The target, a transcriptional repressor from Actinomycetes: MVSTDWKTDLRQRGYRLTPQRQLVLEAVETLEHATPDDILGEVRRTASGVNISTVYRTLELLEELGLVSHAHLGHGAPTYHLADRHHHLHLVCRDCGEVIEADVAVAAEFTAKLRADFGFETDMKHFAIFGRCERCGKEAPSSAGPAASAPGDPGARDT

The starting design, an 81-residue minibinder: PSEVERRIARVRRALREGKESPDRFAFEVKYLAREGNREARELLEIYEESNRRFARAPSADDEEEEFERLRRRLQRYARNR

The predicted pose of the binder on its target:
């Protein structure tokens, strides 16, 4: 597949991707699911003078342009990733924080049902499902407190 | 005060003090504006105008100038509240 010249497209829309903005985009590509602070750390390996405000504003610009997307995968700042042609479901383990990316086709019957029964068009770009991964579901609870968990319930308590 | 009112007051204090980049609070401001808070809506307009100028900045120096302009404007707004 032939690459699209996104630099030319951006210039035609009156935008410029400065060297610092390009470093931010490259950091998103490299890090996967990175917060603005993670991205800043990566960018500073090359351009030590970049500040956090440049990172935040560049991410907003890149998202507006369709080059990156964000997800809320837990507490705190959102994480960013490249926008891609295939939308993914993000399955987030609430115990260990692992993110499993599944093809949106996995949810095809679910989204079709929502459309059929409620007329609802699901926005899969920002969709995350929180649960417990297989590894955490099989392990003993890591909680040290008085909480009693049945076997097979990881029971990790984040208080 | 309501949860929204407590959160906007916390943002206002942080902007007034100026110890952190104002961009760290942009998501909070957007959320509170969606919840109907008038102060958050006013702040959001300031952020959005600044982002439009940032998007068209031709150099890193111009980007830095726009960051400093935003910082000063938000700090002034917060101090007048």
């Amino acid at each position: 597949m032939v690459s699209t010249d996104w630099k030319t497209d951006l210039r035609q829309r009156g935008y410029r991707l400065t060297p610092q903005r390009q470093l931010v985009l490259e950091a998103v590509e490299t890090l996967e699911h990175a917060t603005p602070d993670d991205i800043l750390g990566e960018v500073r390996r090359t351009a030590s003078g970049v500040n956090i405000s440049t990172v935040y504003r560049t991410l907003e610009l890149l998202e507006e342009l369709g080059l990156v997307s964000h997800a809320h995968l837990g507490h705190g700042a959102p994480t960013y990733h490249l926008a891609d042609r295939h939308h993914h479901l993000h399955l987030v383990c609430r115990d260990c924080g692992e993110v499993i990316e599944a093809d949106v086709a996995v949810a095809a019957e679910f989204t079709a049902k929502l459309r059929a029964d409620f007329g609802f068009e699901t926005d899969m770009k920002h969709f995350a499902i929180f649960g417990r991964c297989e590894r955490c579901g099989k392990e003993a609870p890591s909680s040290a407190g008085p909480a009693a968990s049945a076997p097979g319930d990881p029971g990790a308590r984040d208080t | 005060p309501s949860e929204v009112e407590r959160r906007i007051a916390r943002v206002r204090r942080a902007l007034r003090e100026g110890k952190e980049s104002p961009d760290r609070f942009a998501f909070e401001v957007k959320y509170l504006a969606r919840e109907g808070n008038r102060e958050a809506r006013e702040l959001l307009e300031i952020y959005e105008e600044s982002n439009r100028r940032f998007a068209r900045a031709p150099s890193a120096d111009d980007e830095e100038e726009e960051f400093e302009r935003l910082r000063r404007r938000l700090q002034r707004y917060a101090r007048n509240r």

The site centred on a target helix carrying Ser53, Thr54, Tyr56, Arg57, Thr58 and Glu60, with Asn51 in the loop just before it. It also took in the target's Tyr15, Arg16, Thr18 and Arg21, along with Asp37, His70 and Pro78. The binder met this largely polar surface with its second, third and fourth helices and nearby loops. All structures and all gains or losses in binding were computed, and none was checked by experiment.

The first candidate changed arginine 24 to lysine in the binder's second helix and was a poorer predicted binder than the starting design. Arg24 had formed a salt bridge with the target's Asp37 and rested against its Tyr56. With lysine, the binder could not be placed reliably. Lysine retains the positive charge, so the reach or flat shape of arginine's guanidinium group may have mattered too.

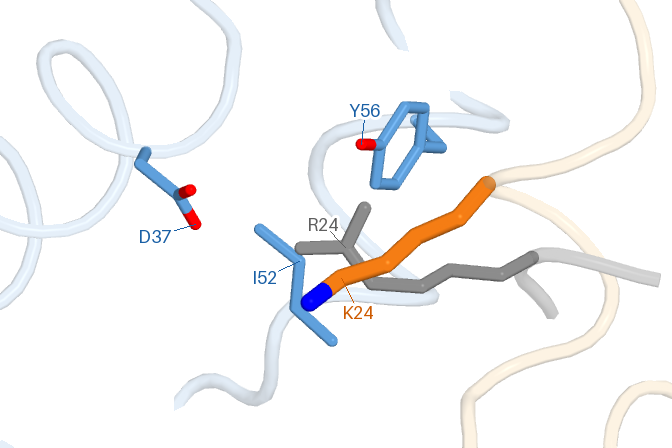
Binder arginine 24 (gray) to lysine (orange), with the target's Asp37, Ile52 and Tyr56 in blue. Only one of the repeated predictions is pictured each time, with dashes for its possible hydrogen bonds; the discussion ignores those that don't recur across predictions.

Changing phenylalanine 54 to leucine, in the binder's third helix, was expected to hurt greatly. Phe54 had lain against the target's Arg57 and Thr58 while its backbone hydrogen-bonded to the target's Arg21. No dependable complex emerged with leucine, which suggested that a hydrophobic side chain alone could not stand in for the ring. The starting design remained the best design so far.

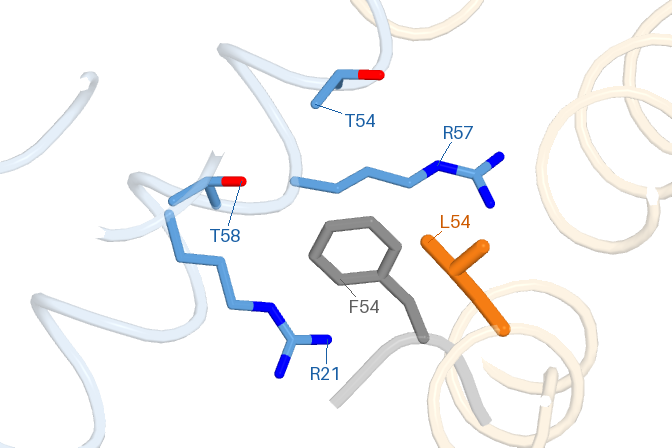
Binder phenylalanine 54 to leucine, with target Arg21, Thr54, Arg57 and Thr58.

Also in the third helix, asparagine 51 to glutamine gave a better predicted binder. Asn51 had hydrogen-bonded to the target's Glu60. Gln51 lay against that glutamate instead and hydrogen-bonded to the target's Arg57, including its backbone. Glutamine carries the same amide on a chain one carbon longer, and the added reach probably made these bonds possible. This candidate became the best design so far.

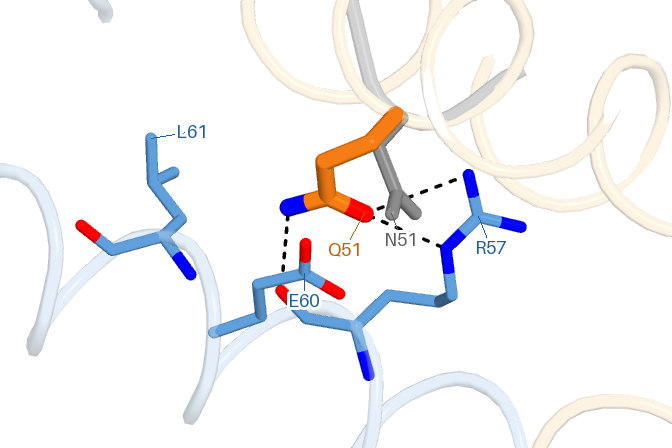
Binder asparagine 51 to glutamine, with target Arg57, Glu60 and Leu61.

On that background, alanine 26 to histidine in the second helix was expected to help. Ala26 had made no lasting contact with the target, and His26 only grazed the target's Glu60. A larger polar residue might suit the edge of that acidic group, though so faint a contact did not fully explain the gain. His26 was carried forward with Gln51.

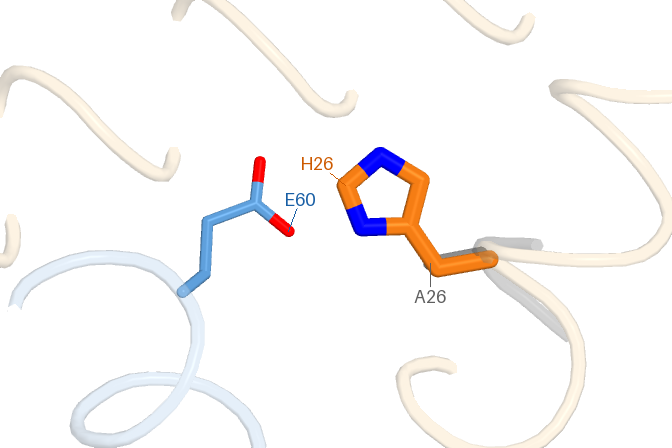
Binder alanine 26 to histidine, with target Glu60.

The next candidate returned glutamine 51 to asparagine and was a poorer predicted binder than the best design so far. The hydrogen bonds to the target's Arg57 disappeared, leaving the shorter side chain only brushing that residue and the target's Glu60. The binder's Phe54 also stopped packing against the target's Arg21. This supported the idea that the amide needed glutamine's length, and Gln51 stayed.

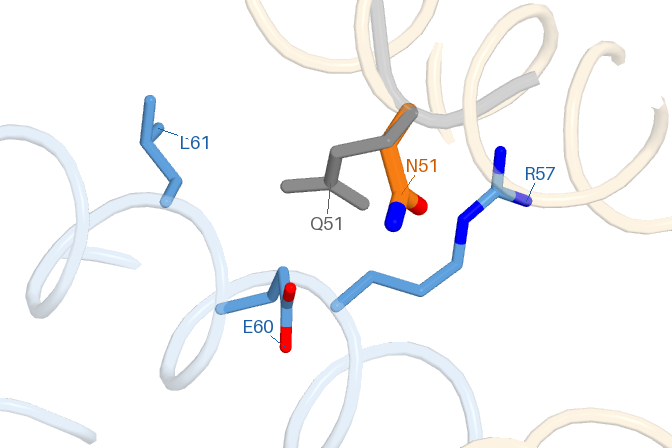
Binder glutamine 51 to asparagine, with target Arg57, Glu60 and Leu61.

Phenylalanine 54 to leucine, now in the binder carrying His26 and Gln51, produced a far poorer predicted binder. Here the phenylalanine had packed against the target's Arg21, Arg57 and Thr58, and with leucine the binder's position again became uncertain. The replacements gained in the meantime did not appear to compensate for losing the ring, and Phe54 was kept.

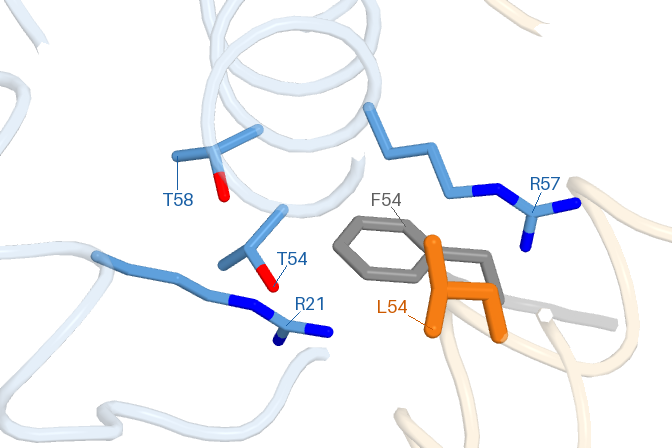
Binder phenylalanine 54 to leucine, shown with the target's Arg21, Thr54, Arg57 and Thr58.

In the binder's fourth helix, leucine 70 to glutamine was expected to hurt badly. Leu70 had made only glancing contact with the target's Arg57, yet the candidate had no convincing placement on the target. The contacts did not account for so large an effect. One possibility is that leucine helped hold the binder's helices together, a job for which a polar amide is ill suited. Leu70 stayed.

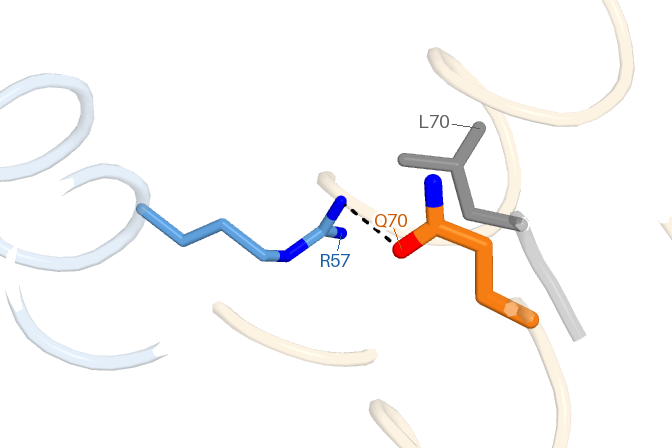
Binder leucine 70 to glutamine, with target Arg57.

Arginine 24 to lysine, repeated on the best design so far, again made a poorer predicted binder and was set aside. This time the complex could be interpreted: Lys24 still leaned on the target's Tyr56, but the salt bridge to the target's Asp37 was gone. That loss was the likely cost, and it illustrated how a replacement can conserve a charge without conserving its pairing.

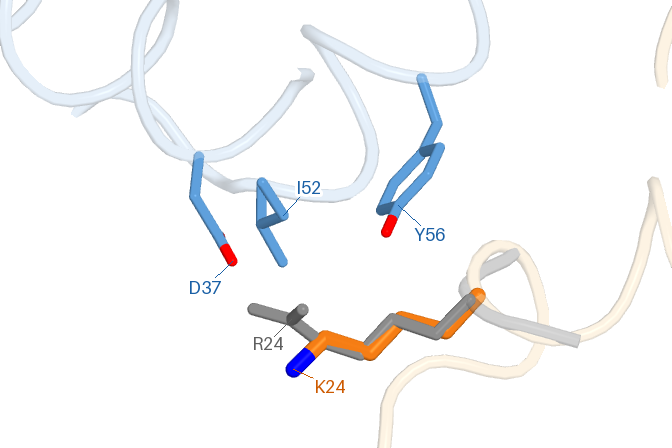
Binder arginine 24 to lysine, with target Asp37, Ile52 and Tyr56.

With phenylalanine 54 to valine, the design became a much poorer predicted binder. Where the ring had packed against the target's Arg21, Arg57 and Thr58, there was no longer a trustworthy arrangement to inspect. Like leucine, valine lacks a broad, flat face to lay against arginine, and its branching near the backbone is also less favorable in a helix. It was not kept.

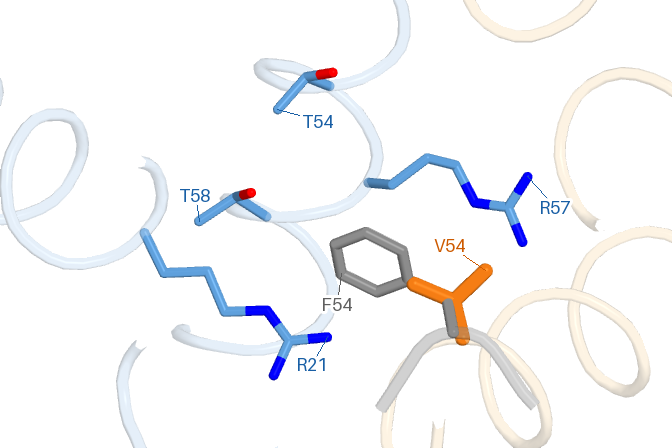
Binder phenylalanine 54 to valine, with target Arg21, Thr54, Arg57 and Thr58.

A second-helix replacement, aspartate 23 to tryptophan, was expected to hurt severely. Asp23 had sat against the target's Ser53, Tyr56 and Arg57, with a hydrogen bond to the serine and a salt bridge to the arginine. The tryptophan candidate had no well-defined binding mode and was dropped. Lost charge and added bulk could each have contributed.

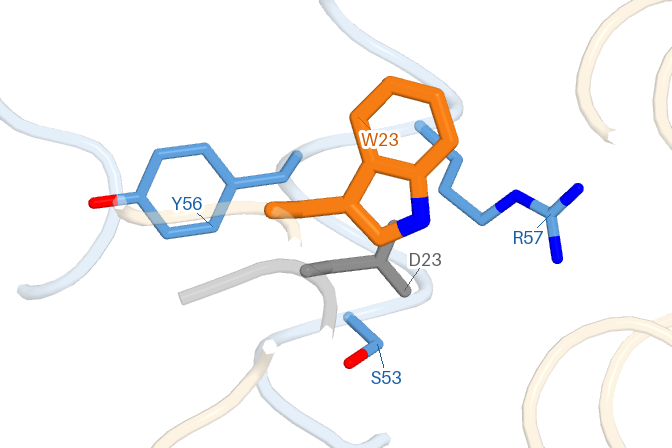
Binder aspartate 23 to tryptophan, with target Ser53, Tyr56 and Arg57.

Changing aspartate 23 to phenylalanine likewise gave a far poorer predicted binder, whose placement was unresolved. Phenylalanine is smaller than tryptophan, but it can supply neither the hydrogen bond to the target's Ser53 nor the salt bridge to its Arg57. Both results suggested that this spot suited a small acid better than an aromatic ring, and the binder retained Asp23.

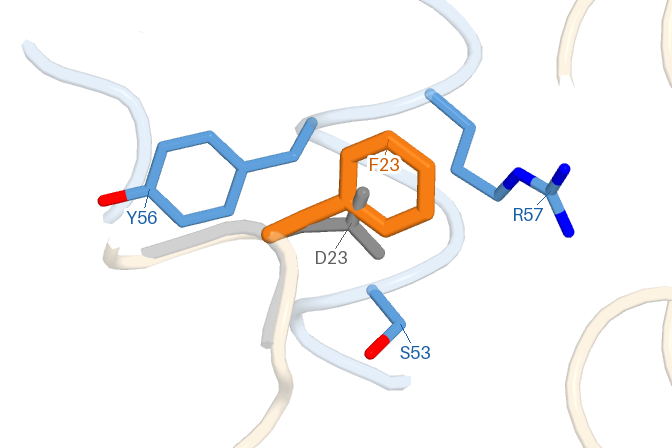
Binder aspartate 23 to phenylalanine, with target Ser53, Tyr56 and Arg57.

Glutamine 51 to glutamate was expected to hurt a great deal. The hydrogen bonds to the target's Arg57 were lost, and a negative charge now sat close to the target's Glu60. Elsewhere, binder Glu63 gained a hydrogen bond to target Thr18, while binder Phe27 lost its packing against target Tyr80 and binder Phe67 came away from target Asn51 and Thr54. Since glutamate and glutamine are nearly the same size, the likely causes were charge repulsion and loss of the amide's hydrogen-bond donor. Gln51 remained.

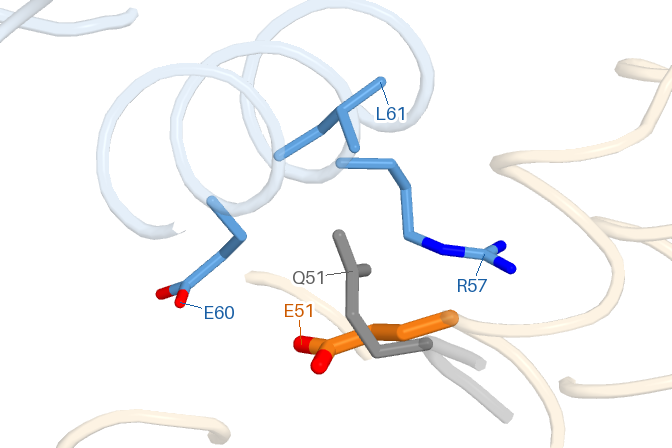
Binder glutamine 51 to glutamate, with target Arg57, Glu60 and Leu61.

The candidate that changed histidine 26 to tyrosine was a poorer predicted binder. Whereas histidine had scarcely reached the target's Glu60, tyrosine packed against it and formed a hydrogen bond. However, the binder's Lys30 lost its salt bridge to that same glutamate. The larger ring seemed to have gained its contact at the expense of a more valuable one, and His26 was retained.

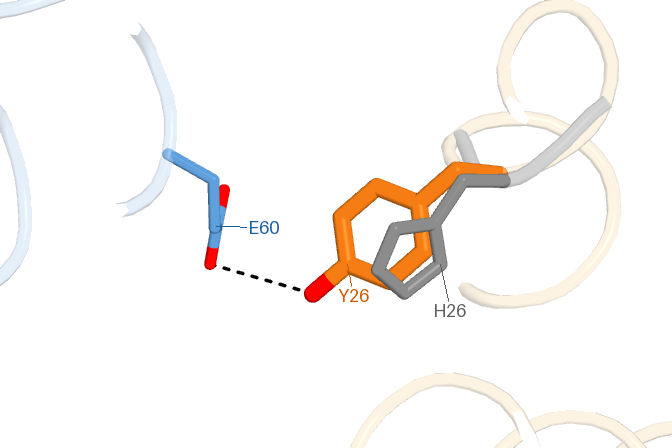
Binder histidine 26 to tyrosine, with target Glu60.

In the fourth helix, phenylalanine 67 to asparagine yielded a better predicted binder. Phe67 had rested on the target's Asn51, Ser53 and Thr54, all small and polar. Asn67 stayed against the serine and hydrogen-bonded to the target's Thr54 and Arg57, and binder Glu63 gained a hydrogen bond to target Thr18. Some packing was lost, between binder Phe27 and target Tyr80 and between binder Phe54 and target Arg21 and Thr58. Matching a polar patch with an amide apparently outweighed those losses. Asn67 joined His26 and Gln51 in the best design so far.

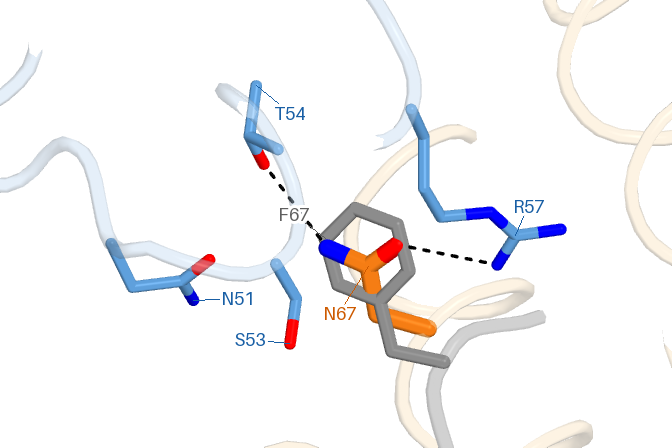
Binder phenylalanine 67 to asparagine, with target Asn51, Ser53, Thr54 and Arg57.

At the neighboring position, glutamate 66 to leucine was expected to hurt sharply. Glu66 had hydrogen-bonded through its backbone to the target's Arg57, and the leucine candidate could not be positioned with any certainty. Leucine has the same backbone, so that contact did not explain the result. The acid may have offered a favorable charge near the arginine or steadied the binder's own fold. Glu66 was kept.

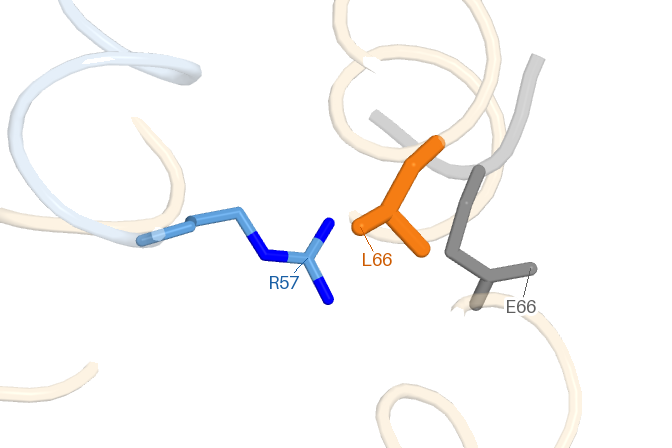
Binder glutamate 66 to leucine, with the candidate laid onto the earlier design's pose and target Arg57 drawn.

Glutamate 64 to asparagine, in the same helix, left predicted binding about the same. Glu64 had hydrogen-bonded to the target's Asn51, whereas Asn64 only skimmed the target's Gln20, Asn51 and Thr54. Meanwhile, the binder's Ala60 settled against the target's Gln20. Either the hydrogen bond was worth little or the new packing offset its loss. The replacement was not carried forward.

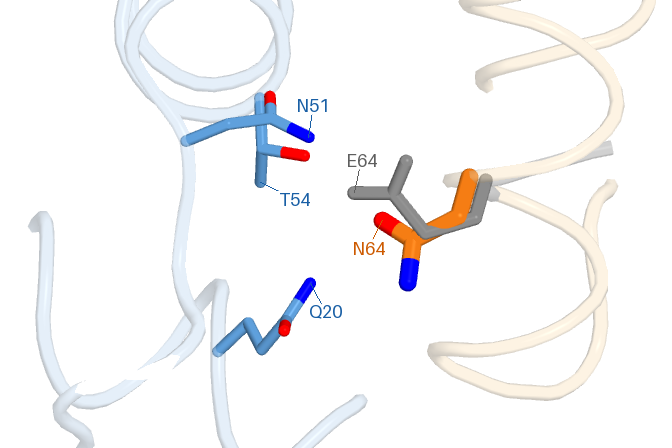
Binder glutamate 64 to asparagine, with target Gln20, Asn51 and Thr54.

Changing glutamate 35 to isoleucine in the second helix was expected neither to help nor to hurt appreciably. Neither residue made a persistent contact with the target, which probably explained why exchanging a charge for a hydrophobic group mattered so little. The best design so far was unchanged.

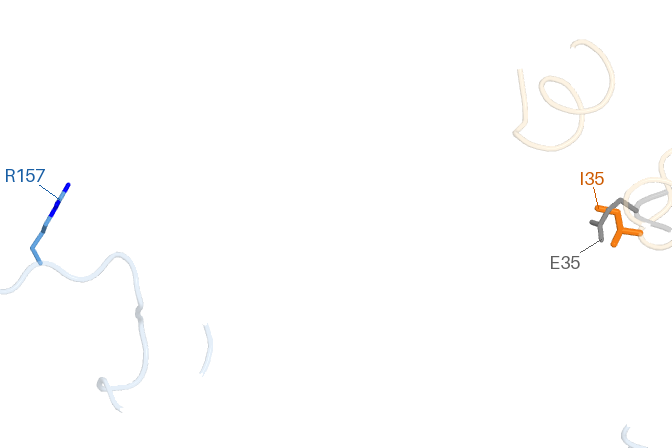
Binder glutamate 35 to isoleucine, with target Arg157.

Phenylalanine 54 to histidine resulted in a far poorer predicted binder. His54 preserved both the backbone hydrogen bond to the target's Arg21 and the packing against its Arg57, so the contacts left the drop unexplained. Taken with leucine and valine, the result suggested that the position needed a side chain both aromatic and hydrophobic, and that histidine's smaller, polar ring fell short. Phe54 stayed.

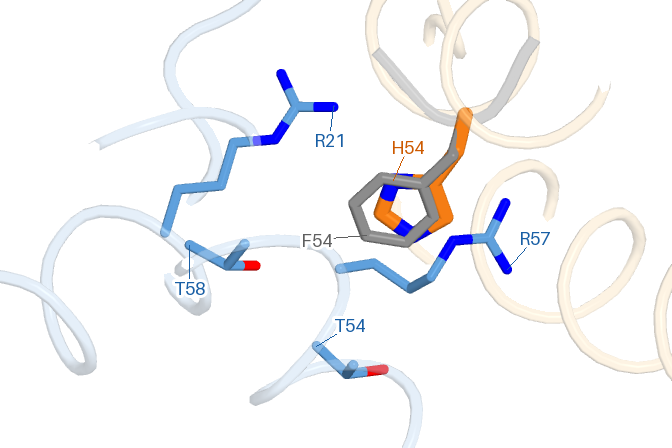
Binder phenylalanine 54 to histidine, with target Arg21, Thr54, Arg57 and Thr58.

The best design overall combined alanine 26 to histidine, asparagine 51 to glutamine and phenylalanine 67 to asparagine. It was a far better predicted binder than the starting design, and its interface was modelled with confidence. In that complex, binder His26 hydrogen-bonded to target Glu60 while binder Lys30 kept its salt bridge to the same residue.

The final sequence: PSEVERRIARVRRALREGKESPDRFHFEVKYLAREGNREARELLEIYEESQRRFARAPSADDEEEENERLRRRLQRYARNR

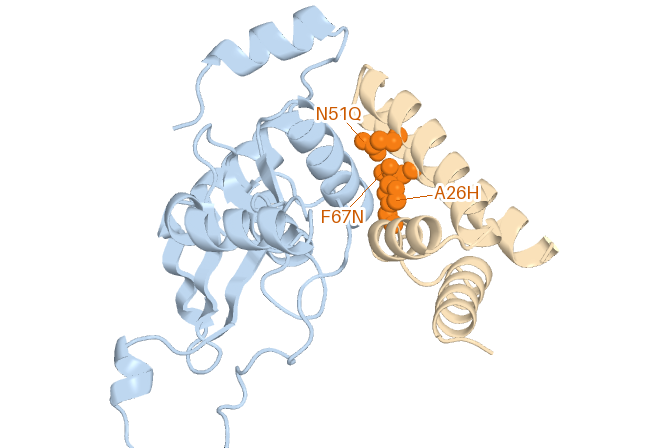
The whole final complex, with the target in pale blue, the binder in pale orange and the side chains that differ from the start as orange spheres.

The predictions favored a binder that surrounded the target's Arg57 with complementary groups: a small acid at position 23, a long neutral amide at 51, a hydrophobic aromatic ring at 54 and a short amide at 67 that also reached the target's Thr54. Around these, they favored arginine at binder position 24 to pair with the target's Asp37, and histidine at 26 to approach the target's Glu60 without displacing the binder's Lys30. Binder positions 35 and 64 each tolerated the one replacement tried.

The predictions argued against bulky aromatics at binder position 23, lysine at 24, tyrosine at 26, a shorter amide or an acid at 51, and an aliphatic side chain or histidine at 54. They also favored keeping the binder's Glu66 and Leu70, whose replacement was expected to hurt far more than their modest contacts with the target suggested.